# Mutations at the interface between a nanobody and amicyanin

The surface covered by the nanobody was formed mostly by loops of amicyanin, a copper protein from Paracoccaceae. Methionine, proline and valine made it largely hydrophobic, although it also carried charged side chains.

Target sequence: MISAKTLRPAIAAIALFAIGATGAWAQDKITVTSEKPVAAADVPADAVVVGIEKMKYLTPEVTIKAGETVYWVNGEVMPHNVAFKKGIVGEDAFRGEMMTKDQAYAITFNEAGSYDYFCTPHPFMRGKVIVE

Starting nanobody: QVQLVESGGGLVQAGGSLRLSCAASGRTGNIEYGGWFRQAPGKEREFVAVVKLKDGRADYAHSVKGRFTISRDNAKNTVYLQMNSLKPEDTAVYYCAVFLRRSPSQYEMYWGQGTQVTVSS

This is the structural model for those sequences.
Amino acid sequence: MISAKTLRPAIAAIALFAIGATGAWAQDKITVTSEKPVAAADVPADAVVVGIEKMKYLTPEVTIKAGETVYWVNGEVMPHNVAFKKGIVGEDAFRGEMMTKDQAYAITFNEAGSYDYFCTPHPFMRGKVIVE
Amino acid sequence: QVQLVESGGGLVQAGGSLRLSCAASGRTGNIEYGGWFRQAPGKEREFVAVVKLKDGRADYAHSVKGRFTISRDNAKNTVYLQMNSLKPEDTAVYYCAVFLRRSPSQYEMYWGQGTQVTVSS
Repeated sequence: MISAKTLRPAIAAIALFAIGATGAWAQDKITVTSEKPVAAADVPADAVVVGIEKMKYLTPEVTIKAGETVYWVNGEVMPHNVAFKKGIVGEDAFRGEMMTKDQAYAITFNEAGSYDYFCTPHPFMRGKVIVE
Repeated sequence: QVQLVESGGGLVQAGGSLRLSCAASGRTGNIEYGGWFRQAPGKEREFVAVVKLKDGRADYAHSVKGRFTISRDNAKNTVYLQMNSLKPEDTAVYYCAVFLRRSPSQYEMYWGQGTQVTVSS
């Protein structure tokens, strides 16, 4: 049994980026629980989903509450990701892993705010997550 | 309608380097992006790198960033993957892909047949 991440630990663990745990302040605004994308079929049925098709984020502005997770689901053959410039989710830029067709990437937003994002190889693709 | 031929795979010791090439032929005029993917035994094919052919803008899977470099030579219709600091985890069949624009916002993807890269420890 791993009381892993809750209780504490892990403070020392913070840095293991591989765990995805937070500890750096730059990462406190979001949490990524899986560094690699997951299959779209594994996205929870009640998840907040932003589809990706035709070189666009299909819900370009989505509103959630702090602590909620957004799943991006790529429906096309072109790879896409979700990226944030410096200062949006932390001091450093954040670049999510690329999703291929029928993959999903999940980000949990921990703090109220407005989070503009883009696709790294396609910077004209833009979206926004509003966290209340 | 587009044919892709990969070359440059092989066996190399950990820490070594390989350079993969992917030559495109046929109706290449609408190719806007090139890319590399890989598939290890028992795993799904995964993204490695993508490059926009017009301007060279590229991006990479996190596991290869800093070690691999994608590039292109548009005069030769060829996309390259320079793989440095190779690790056993990089062992896979590497596939070239190109993305052709079929409409204002839709792309069609074509695959090469793949080239084996084996990194021994």

Residues were numbered sequentially along each chain, without an antibody numbering scheme. All structures and changes in binding came from computational prediction of the interface, and none was measured. Each step mutated the current lead, the best design up to that point, and was compared with it.

## Step 1: Y to W at position 33

In CDR1, Y33 rested against target M78 and H122. Replacing it with W gave a variant whose predicted binding was far weaker than that of the starting design. No reliable pose emerged, so crowding by the larger ring was only a possible explanation.

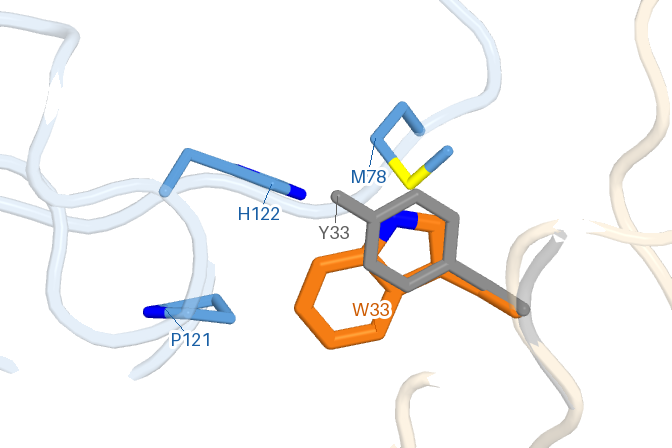
Y to W at position 33, overlaid on the earlier pose near M78, P121 and H122, with the old side chain gray, the new one orange and target residues blue. Dashes in these pictures mark polar contacts in a single prediction; the text follows the consensus of the predictions, so the two can differ.

## Step 2: Y to Q at position 33 and F to L at position 99

Y33 shared target M78 with F99 of CDR3, which also touched target P79. Modelled binding by the double mutant trailed the current lead by a wide margin, and its placement was uncertain. Removing both rings may have left the methionine poorly covered.

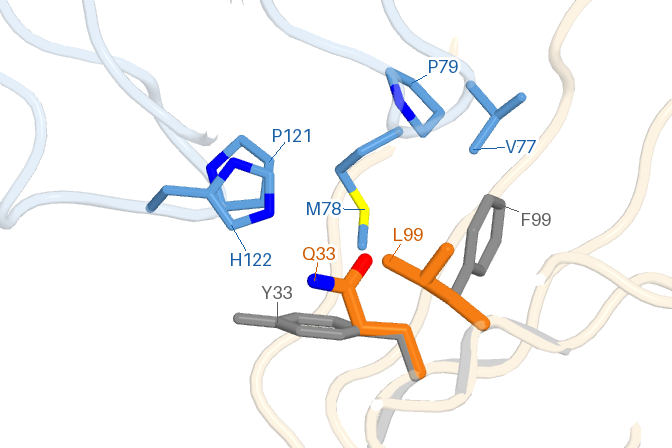
Y to Q at position 33 and F to L at position 99, overlaid on the earlier pose near target M78, P79 and H122.

## Step 3: S to Y at position 105 and M to A at position 109

Within CDR3, S105 touched target K54 and M109 touched target V77. Mutating them to Y and A improved predicted binding, and both changes were carried forward. Each new residue kept the same partner, while framework H62 lost a hydrogen bond to target E35. Tyrosine may have covered more of the lysine's aliphatic stem, or alanine may have fitted more easily beside the valine.

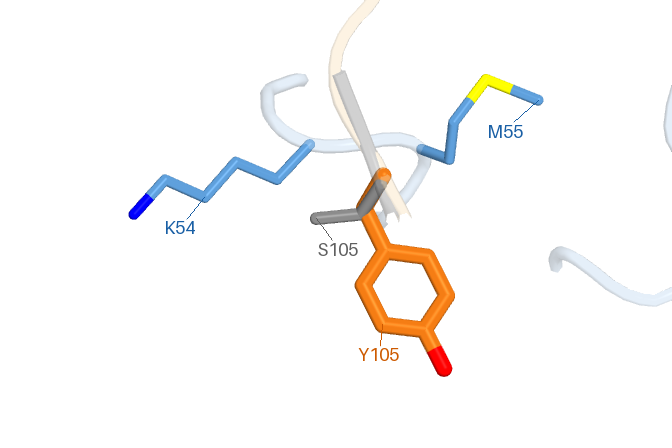
S to Y at position 105, beside target K54 and M55.

## Step 4: D to T at position 59 and Y to F at position 107

D59 in CDR2 formed a salt bridge with target R95 and touched M98 and T120, while Y107 in CDR3 lay on target M55 and M78. The expected affinity with T and F fell far below that of the current lead. The variant could not be placed reliably, and either the lost charge or the lost hydroxyl could have been responsible.

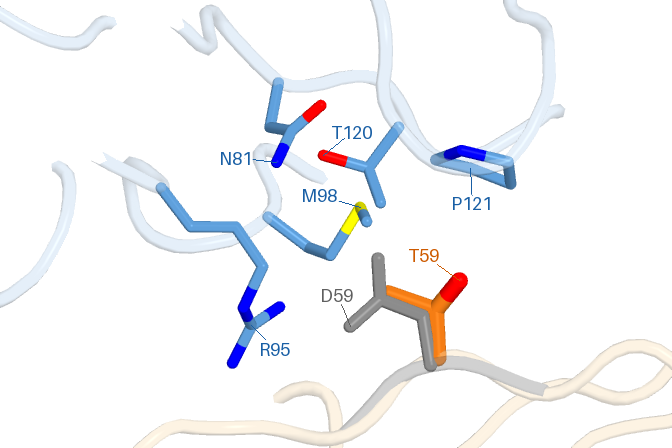
D to T at position 59, overlaid on the earlier pose near target R95, M98 and T120.

## Step 5: P to S at position 104 and E to Y at position 108

In CDR3, P104 had no consistent target contact and E108 only grazed target V77. The variant carrying S and Y was predicted to bind far more strongly and became the current lead. S104 still lacked a steady partner and Y108 still only brushed V77, so the contacts did not explain the gain. A change in the loop's conformational preferences was one possibility.

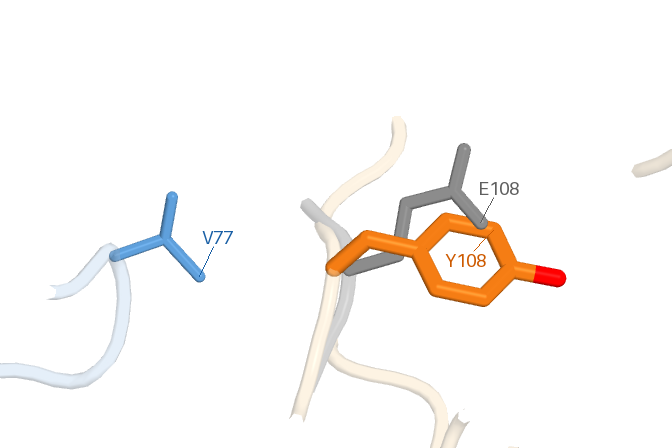
E to Y at position 108, near target V77.

## Step 6: Y to S at position 108

The newly introduced Y108, marginally in contact with target V77, was next replaced alone. Computed binding by the serine variant lagged far behind the current lead, although that faint contact persisted. Tyrosine therefore mattered here, perhaps by supporting CDR3 in a way that serine could not.

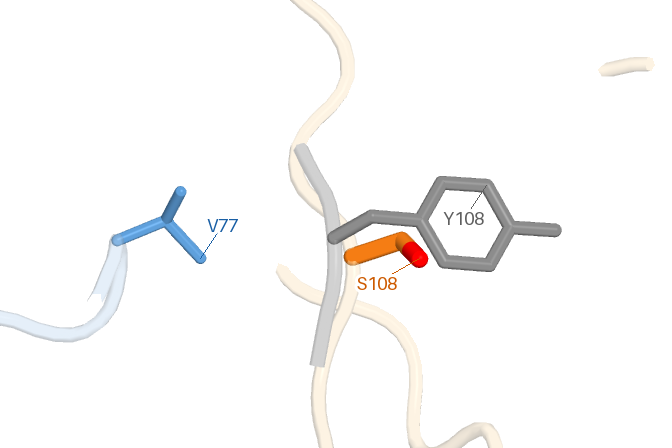
Y to S at position 108, near target V77.

## Step 7: D to L at position 59 and F to E at position 99

D59 paired with target R95 and touched M98, T120 and P121, while F99 covered target V77, M78 and P79. Mutation to L and E greatly weakened predicted binding, leaving no dependable pose. Both changes were plausibly costly, since one removed the arginine's counter-charge and the other introduced a carboxylate at a hydrophobic site.

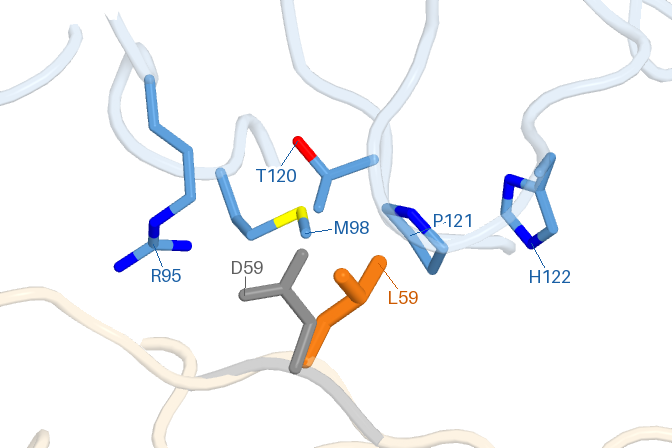
D to L at position 59, overlaid on the earlier pose near target R95, M98 and P121.

## Step 8: R to V at position 57 and D to I at position 59

R57 in CDR2 lay against target P121 and P123, close to the salt bridge between D59 and target R95. The modelled affinity conferred by V and I trailed that of the current lead. V57 found no steady partner, and I59 retained only target M98. Binder Y33, V50 and H62 also lost contact with target H122, P121 and G96, respectively, suggesting that the shorter or uncharged replacements loosened this side of the interface.

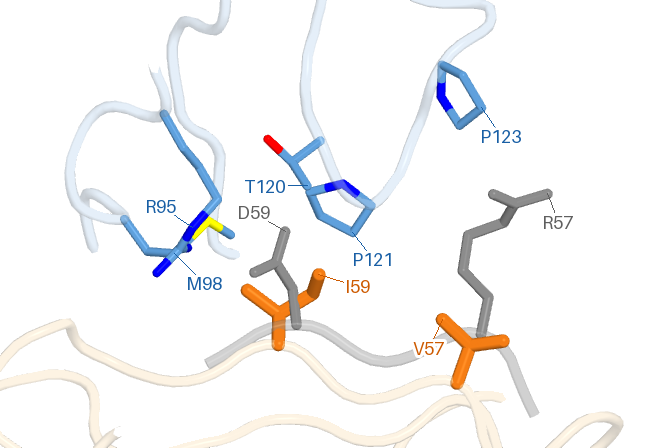
R to V at position 57 and D to I at position 59, with target R95, M98, P121 and P123.

## Step 9: Y to W at positions 105 and 107

Y105 now touched target K54 and M55, and Y107 spanned target M55 and M78. With tryptophan at both positions, predicted binding was much weaker than that of the current lead. W107 kept both methionines, whereas W105 kept only K54. This small difference hardly explained the decline, though the bulkier rings may have fitted poorly together.

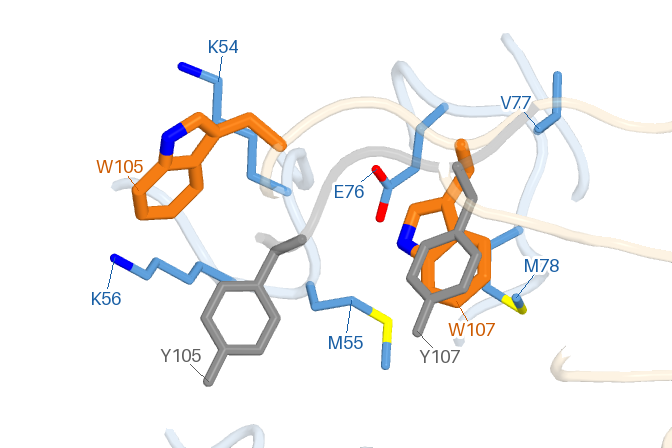
Y to W at positions 105 and 107, with target K54, M55 and M78.

## Step 10: D to Y at position 59 and Y to F at position 107

D59, the partner of target R95, was again mutated alongside Y107, which lay on target M55 and M78. Computed binding by this variant fell well short of the current lead. F107 preserved the methionine contacts, but Y59 touched only target T120 and P121. Binder V50, R57 and H62 lost contact with target P121, P123 and G96, respectively. The missing salt bridge was a likely contributor, although the hydroxyl at position 107 had gone too.

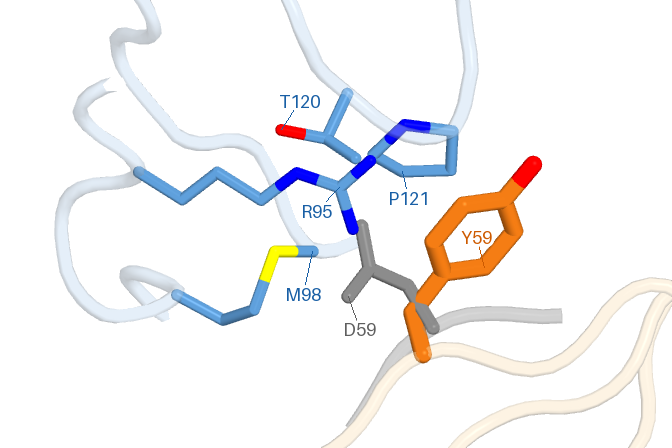
D to Y at position 59, with target R95, M98, T120 and P121.

## Step 11: F to Y at position 99 and A to V at position 109

F99 covered target V77, M78 and P79, and A109 also touched V77. Introducing Y and V weakened predicted binding and changed the pose. Y99 now contacted target M78 and H122, hydrogen bonding to the latter, while V109 met target P121. The added hydroxyl or bulk may have disfavored the original arrangement, and the new bond apparently did not compensate.

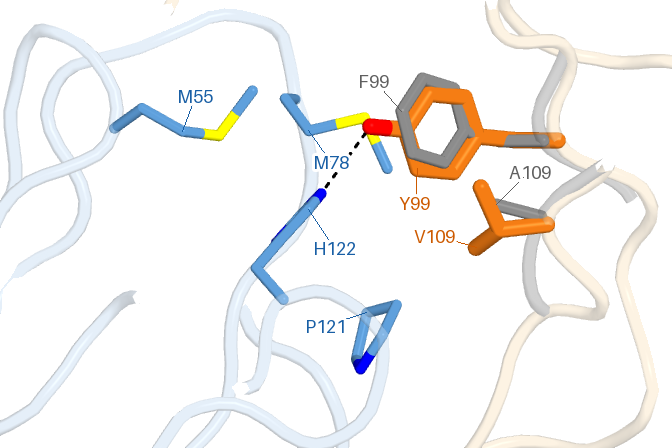
F to Y at position 99 and A to V at position 109, with the old binder overlaid on the new pose near target M78, P121 and H122.

## Step 12: R to F at position 57 and Y to F at position 107

R57 contacted target P121 and P123, and Y107 contacted target M55 and M78. The affinity expected with phenylalanine at both sites was far below that of the current lead, and no trustworthy pose was obtained. Every variant containing F107 had fared poorly, hinting at a role for the hydroxyl, but each had carried another mutation.

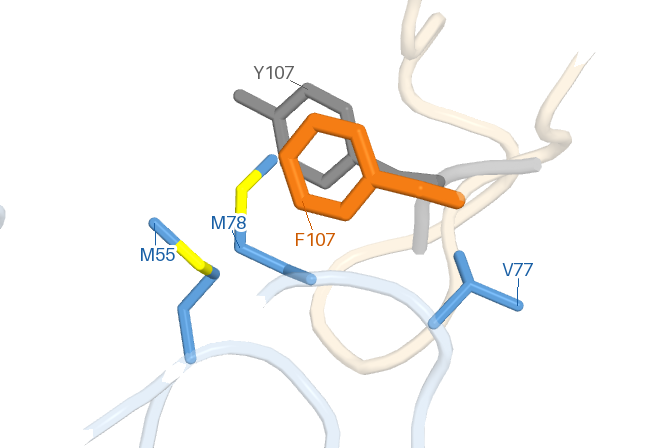
Y to F at position 107, overlaid on the earlier pose near target M55, V77 and M78.

## Step 13: Y to W at position 33

Y33, still against target M78 and H122, was again mutated to W, now alongside the altered CDR3. Predicted binding was on par with the current lead, which was retained. W33 kept both partners and reached target P121, while binder V50 lost P121 and R57 lost P123, changes that may have cancelled out. The contrast with step 1 suggested that tolerance of tryptophan depended on the rest of the binder.

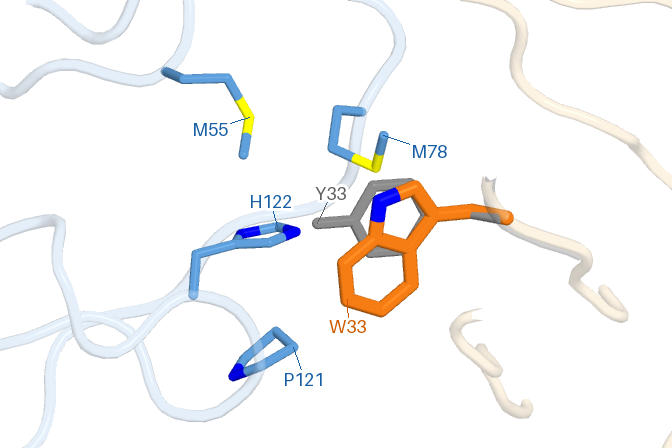
Y to W at position 33, with target M78, P121 and H122.

## Step 14: V to L at position 50

V50 in CDR2 touched target P121. Modelled binding by the leucine variant surpassed the current lead, and the mutation was carried forward. L50 kept the proline contact, although binder R57 lost target P123 and H62 lost target G96. The longer hydrophobic side chain probably filled the space beside the proline ring better.

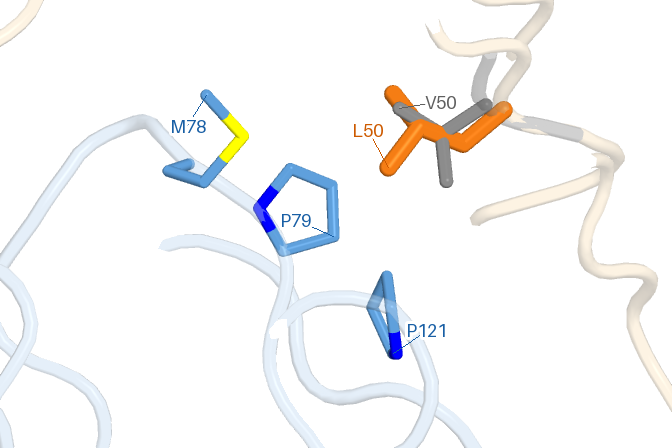
V to L at position 50, with target M78, P79 and P121.

## Step 15: L to P at position 50 and Y to P at position 107

L50 lay against target P121, and Y107 against target M55 and M78. Proline at both positions sharply weakened predicted binding, and the pose became unreliable. Proline restricts the backbone and lacks an amide hydrogen, so it may have distorted the binder as well as removing hydrophobic contact.

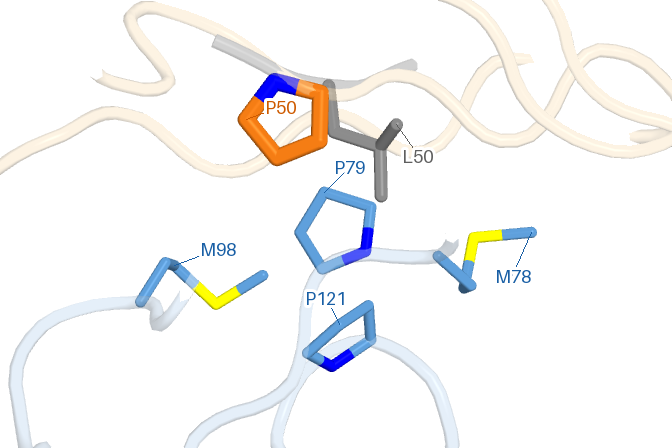
L to P at position 50, overlaid on the earlier pose near target P79, M98 and P121.

## The resulting design

The best design overall came from step 14. It combined V to L at position 50, P to S at 104, S to Y at 105, E to Y at 108 and M to A at 109. Its interface was modelled with confidence, and its predicted binding far exceeded that of the starting nanobody.

Final sequence: QVQLVESGGGLVQAGGSLRLSCAASGRTGNIEYGGWFRQAPGKEREFVALVKLKDGRADYAHSVKGRFTISRDNAKNTVYLQMNSLKPEDTAVYYCAVFLRRSSYQYYAYWGQGTQVTVSS

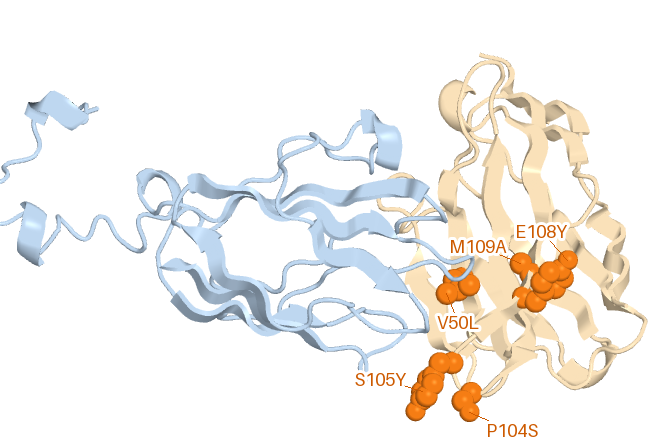
The final complex, with amicyanin pale blue, the nanobody pale orange and the side chains that differ from the start as orange spheres.

## What the predictions favored on amicyanin

The predictions favored aromatic cover for the hydrophobic patch around target M78, supplied by binder Y33, F99 and Y107. Leucine was preferred to valine at position 50, against target P121. Y105 beside target K54 and a small A109 beside target V77 were favored as a pair. Y108, which arrived with S104, was strongly preferred to serine despite scarcely reaching the target.

The framework also contributed, with binder F37 and F47 against target P79, H62 hydrogen bonded to the backbone of target R95 and E97, and E46 paired with target K36. These positions were not varied. An acidic residue at position 59, facing target R95, appeared worth keeping, since every replacement fared worse, though none was tested alone.

Also from combined mutations, the predictions argued against replacing F99, changing R57, exchanging Y107 for phenylalanine, placing tryptophan at both 105 and 107, or placing proline at both 50 and 107. Tryptophan at position 33 was at best neutral. Overall, they favored well-fitted hydrophobic side chains over added bulk, with the salt bridge to target R95 left intact.